# Fitting a minibinder to the helices of Med11

A phenylalanine sits one helical turn from a lysine on yeast Med11, subunit 11 of the Mediator of RNA polymerase II transcription. Its aromatic ring belongs to the site considered here for an 85-residue minibinder. All structures and outcomes below are model predictions, untested by experiment.

Target sequence: MQPPYIQERLKSLNDIETQLCSMLQEASQVTFIFGELKRGNESVKPQFENHVKQFYERLDKSTTQLRKEIQLLDENVGTRLLPINVNKKALGQDTEKMEEQLDLLSAILDPSKSK

Starting binder: SRPVRRITRTLLRLAPFLPPPLSTVVLALAAKLLEDLADDDNPEEYEELRRMYREAVEEHKRRYGEEAGEAVEEEARRIGDEVIN

The predicted pose of the binder on its target:
Amino acid sequence: MQPPYIQERLKSLNDIETQLCSMLQEASQVTFIFGELKRGNESVKPQFENHVKQFYERLDKSTTQLRKEIQLLDENVGTRLLPINVNKKALGQDTEKMEEQLDLLSAILDPSKSK
Amino acid sequence: SRPVRRITRTLLRLAPFLPPPLSTVVLALAAKLLEDLADDDNPEEYEELRRMYREAVEEHKRRYGEEAGEAVEEEARRIGDEVIN
């Protein structure tokens, strides 16, 4: 049986995967329903709007949770006292690059916040 | 159709951060949405999205090989068949 910390990380990664799959399911529904709207079926408009909303909510939740996991990884590396600052600096540069990518993904959700 | 253009842009910006097979599905969905956007009300944004799609597929092929690009096209056809079936 794995330690509780590792079990919590594995559960969190599984939740992120689940959210990404749900986001893609919403995108697939948007694809189908958009075709129906183009064929003149206005009755599906509430479903269209709901799937668009759900897509963005899933994206936001998955990117937020992923950012938290990256912060936890960085904290664990940072709490390990190493005599080699070069290694910690290299990991910090990788972390900063990951955070920049997450900030870019977050800007996709809400462009008004990205400046 | 602004929400659809925005979803398409989001998918194209997300794809570089995902490995196959997830990135293949993302690009295939973007391709299908672009097909449906071709006669939409914003031709300037449509052309930008087409350019973004081509660049994303070329990057996908550069990272994972030419077969990865063929997989995107095959998945896009499968998604189209699901809508019909």

Each design is compared with the parent, the best binder so far, and substitutions always refer to the binder.

## Helix 1 and the aromatic patch

P3Y+I7M alters helix 1 of the starting binder, which has no reliable placement on Med11 and so no contacts to compare. The pair is predicted to be neutral and is not kept. Y3 meets target V52, while M7 lies against A27, V30, V52 and F55, with a backbone hydrogen bond to Y56. Plausible hydrophobic contacts evidently do not guarantee a gain.

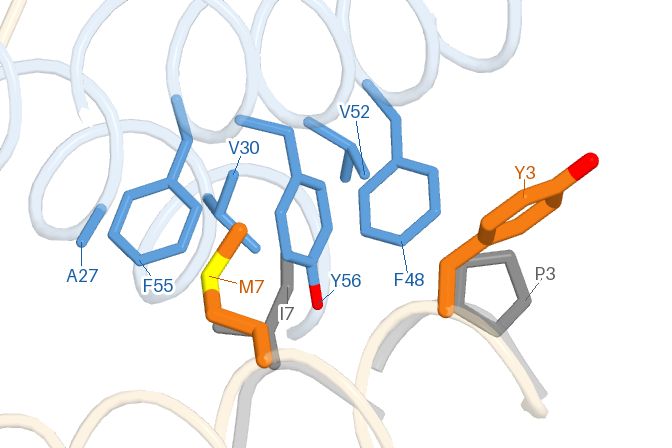
P3Y+I7M beside target V30, V52, F55 and Y56, with old side chains gray, new ones orange and target residues blue. Throughout, dashed lines are the polar contacts of just the one model drawn; the discussion ignores those that don't recur across predictions.

T10H+D40I changes a helix 1 threonine and a loop aspartate, again without defined partners. The result is a poorer predicted binder. Its placement remains uncertain, so contacts cannot explain why.

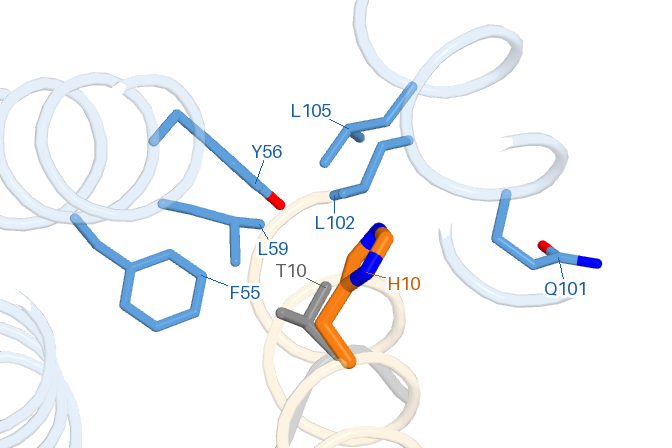
T10H near target F55, Y56 and L59, with the old binder laid onto the new pose.

## Across the helical face

V25R+I84F replaces aliphatic residues in helices 2 and 4 of the same unplaced binder. It is computed to be favorable and becomes the parent. The complex now has a defined arrangement, with R25 against target L24 and F84 grazing target R39. Arginine's long hydrocarbon stem may suit the leucine, though either substitution could be responsible.

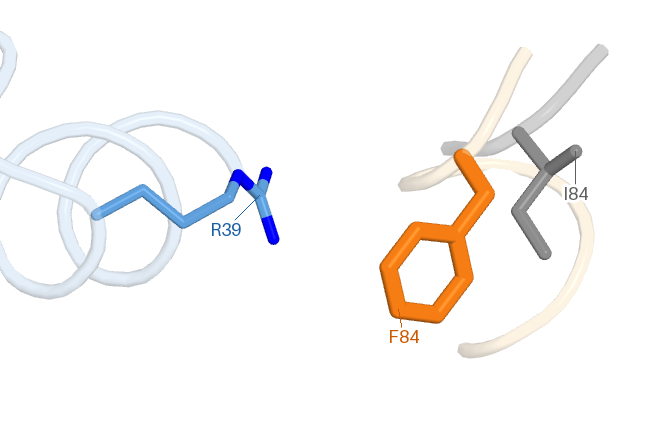
I84F beside target R39.

In L14Y+R63H, the old leucine rests on target M23 and the old arginine brushes target N85. The combination is predicted to be deleterious. The binder shifts: Y14 meets target L59 and I108, H63 has no lasting partner, and binder P3 and D36 lose their respective contacts with F48 and K38. Tyrosine may be too large for the leucine's place.

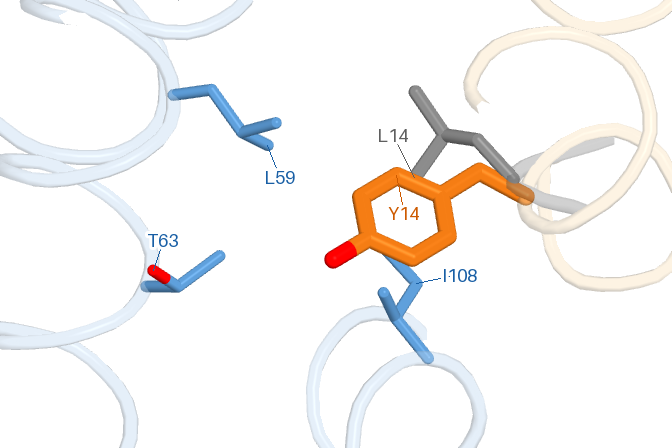
L14Y near target L59, T63 and I108, with the old binder laid onto the new pose.

## Around target F34 and K38

V4M lengthens a helix 1 valine nestled against target F34 and F48. This single substitution is computed to be unfavorable. The binder can no longer be placed reliably, suggesting that a compact side chain fits these rings better.

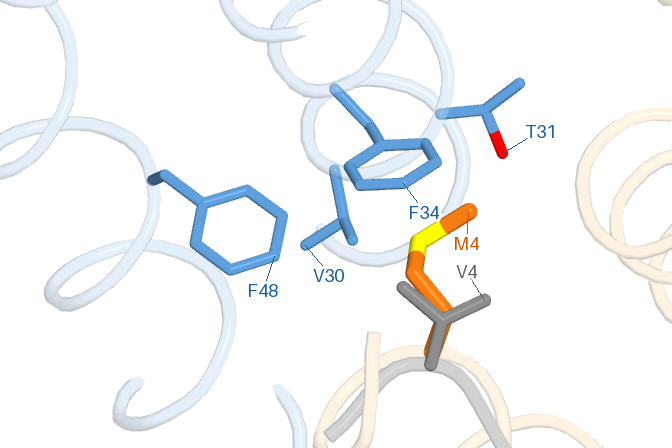
V4M among target V30, T31, F34 and F48.

R13M+D36Y replaces a helix 1 arginine touching target I108 and a helix 2 aspartate that touches target F34 and shares a backbone hydrogen bond with K38. This is a poorer predicted binder. No dependable complex emerges, and either crowding by tyrosine or loss of the arginine could be the cause.

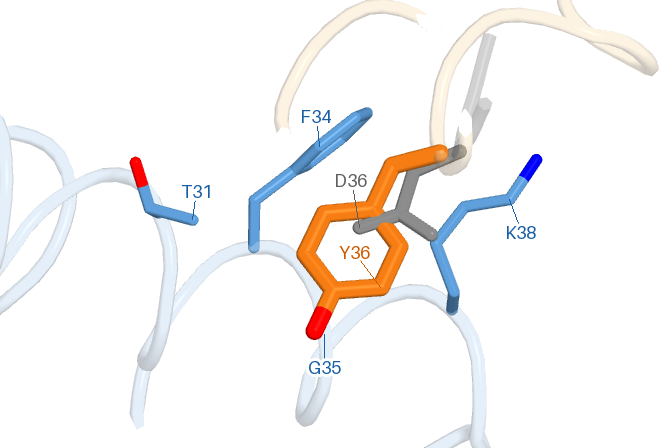
D36Y near target T31, F34, G35 and K38.

At the binder's N-terminus, S1F+P3W changes residues lying against target F34 and F48, respectively. The effect is predicted to be deleterious, and the binding arrangement becomes uncertain. Aromatic rings often pair well, but these two additions may lack room.

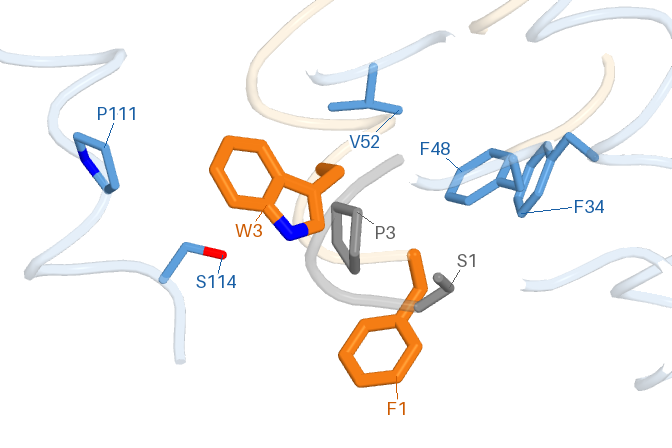
S1F+P3W near target F34, F48 and V52.

R13T+D36H returns to the arginine on target I108 and the aspartate beside F34 and K38. It is computed to be strongly unfavorable, with no trustworthy placement. Histidine, like tyrosine, may fit position 36 poorly, but both designs also remove binder R13.

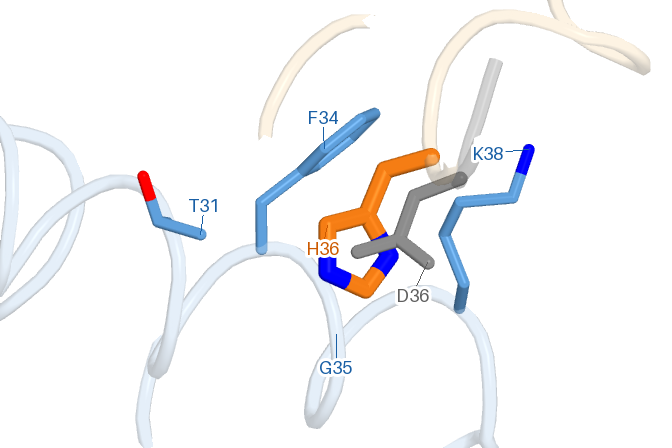
D36H near target T31, F34, G35 and K38.

D36L+D40E changes that same aspartate beside target F34, along with a loop aspartate lacking a steady partner. The pair is predicted to be beneficial, and both are carried forward. L36 contacts target T31, F34 and G35 and keeps the backbone hydrogen bond to K38, while E40 forms a salt bridge with that lysine. Leucine plausibly covers the nonpolar surface better than a carboxylate, and glutamate's extra methylene probably brings its charge within reach.

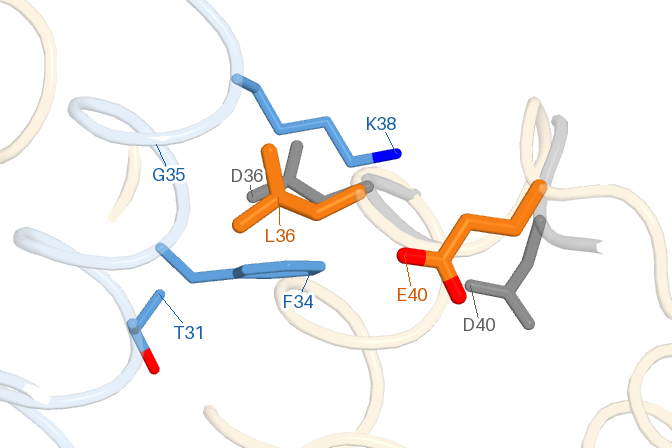
D36L+D40E beside target T31, F34, G35 and K38.

## Helix 2 over target T31

With R6E+L33R, the outgoing residues are a helix 1 arginine skimming target Y56 and a leucine resting on target T31. The design is a much poorer predicted binder and has no well-defined position on Med11. Burying arginine's charge at 33 could be costly, although the charge reversal at 6 may contribute.

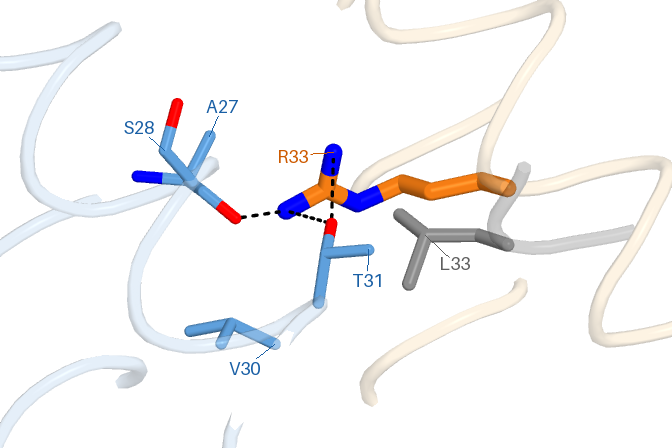
L33R near target A27, S28, V30 and T31.

K32V replaces the neighboring lysine, which also leans on target T31. On its own it is computed to be favorable, and it joins the parent. V32 retains the contact, though binder R25 loses a hydrogen bond to target S28. Valine probably covers the threonine's methyl group without drawing a charge into the interface.

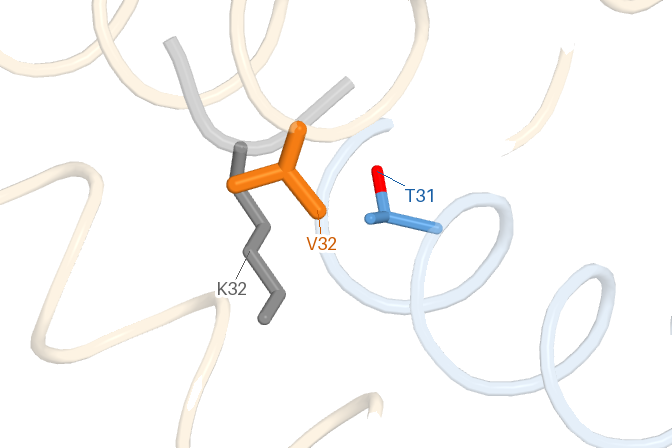
K32V beside target T31.

## The edges of the interface

S1M+D39Q exchanges the serine on target F34 and a loop aspartate salt-bridged to target K38. Together they are predicted to be deleterious. M1 still touches F34, and Q39 lies against K38 with a hydrogen bond, perhaps a poor replacement for the charge pair. Elsewhere, binder R13 leaves target I108, and binder F17 trades target L104 for S106.

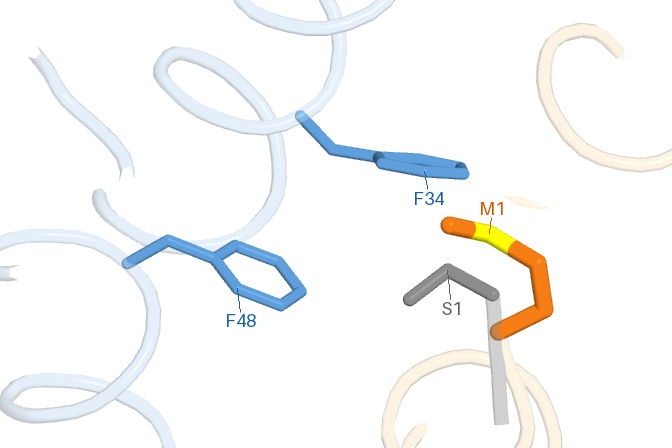
S1M near target F34 and F48.

F17M+V83W alters two helices. Binder F17, in helix 1, covers target L104, L105 and I108, while V83, in helix 4, touches target F32 and shares a backbone hydrogen bond with R39. A poorer predicted binder results. M17 keeps only L105, W83 spreads over target S28, T31 and F32, and the binder shifts, bringing its F84 against F32, G35 and R39. The added contacts apparently fail to offset the displacement or the lost ring.

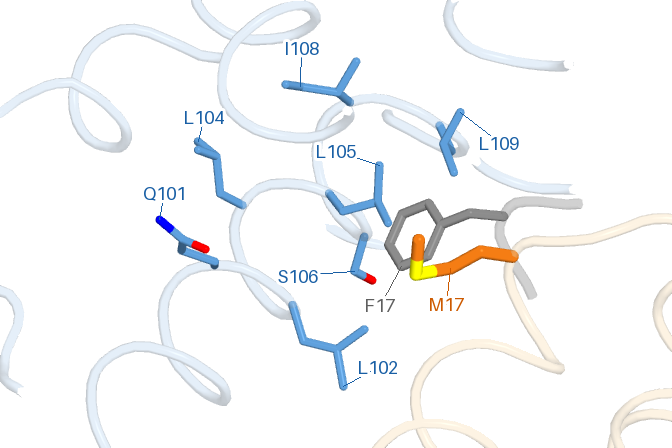
F17M near target L104, L105 and I108.

## Facing target K38 and T31

L18P+E40D changes two loop residues, a leucine lightly touching target L20 and the glutamate that lies along target K38 in a salt bridge. It is predicted to be strongly deleterious, leaving no reliable complex. Proline may distort its loop, and aspartate may fall short of the lysine.

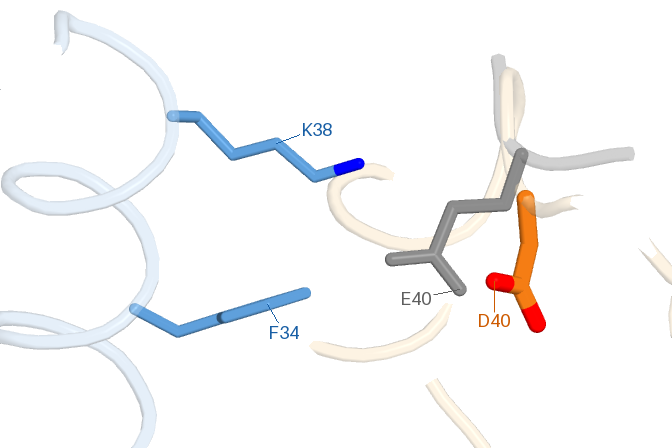
E40D near target F34 and K38, with the variant laid onto the parent's pose.

Both residues replaced in V32H+L33T sit against target T31. This pair is computed to be highly unfavorable. H32 maintains contact, but T33 hardly reaches the threonine, binder L29 leaves target A27, and binder E40 loses its salt bridge. A bulkier residue beside a shorter one may unseat helix 2.

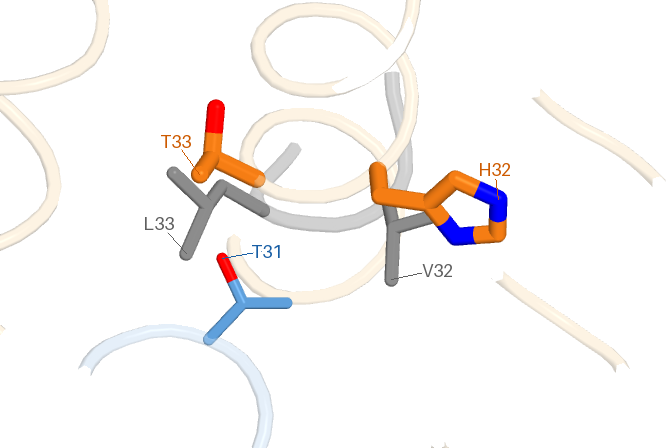
V32H+L33T beside target T31.

E40D+F84M shortens the glutamate paired with target K38 and replaces the phenylalanine grazing target R39. The design is a poorer predicted binder. D40 has no steady partner, M84 still only brushes R39, and binder F17 loses target L104. The missing salt bridge is the likeliest reason, although E40D is never tried alone.

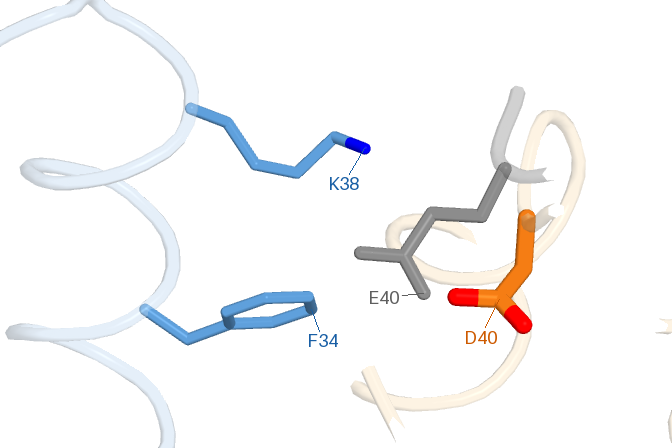
E40D near target F34 and K38.

V26A+L33N replaces helix 2 residues resting on target L24 and T31, respectively. It is predicted to be beneficial, and both substitutions are kept. N33 hydrogen-bonds to T31, while A26 retains only slight contact with L24 and binder F17 loses target L104. Asparagine may satisfy the target's hydroxyl with a geometry that arginine and threonine lack, though the smaller alanine could also help the helix settle.

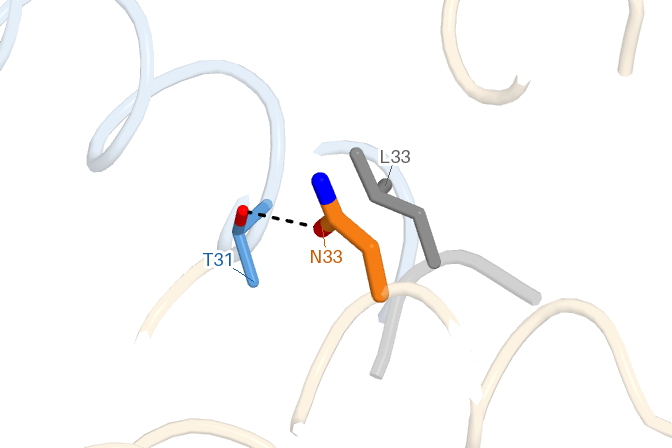
L33N beside target T31.

## The whole interface

The best design carries V25R+V26A+K32V+L33N+D36L+D40E+I84F. It is a far better predicted binder than the start, with a confidently modelled interface.

Final binder: SRPVRRITRTLLRLAPFLPPPLSTRALALAAVNLELLADEDNPEEYEELRRMYREAVEEHKRRYGEEAGEAVEEEARRIGDEVFN

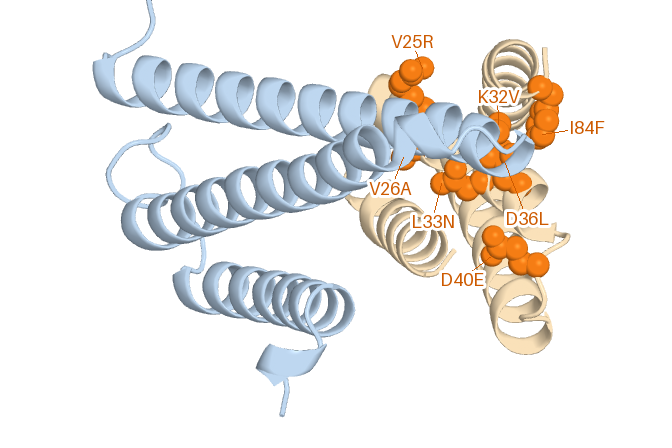
The final complex, with Med11 pale blue, the binder pale orange and side chains that differ from the start as orange spheres.

The predictions favor modestly sized nonpolar side chains along Med11's helices. Binder P3, V4, I7 and L11 cover the patch around target F34, F48, V52 and F55, while binder L14, L18, L22 and L29 follow the stretch from target L20 to S28. On helix 2, the preferred combination is valine at 32 and a hydrogen-bonding asparagine at 33 against target T31, with leucine at 36 against F34.

Polar partners complete the modelled fit. Binder R25 hydrogen-bonds to target S28, binder V83 shares a backbone hydrogen bond with target R39, and acidic residues at 39 and 40 pair with target K38, with glutamate's reach preferred at 40.

The predictions disfavor methionine at binder position 4 and lysine at 32. Less certainly, because these substitutions come in pairs, they also argue against rings at 14, 32 or 36, arginine or threonine at 33, proline at 18, and removing the charge at 39.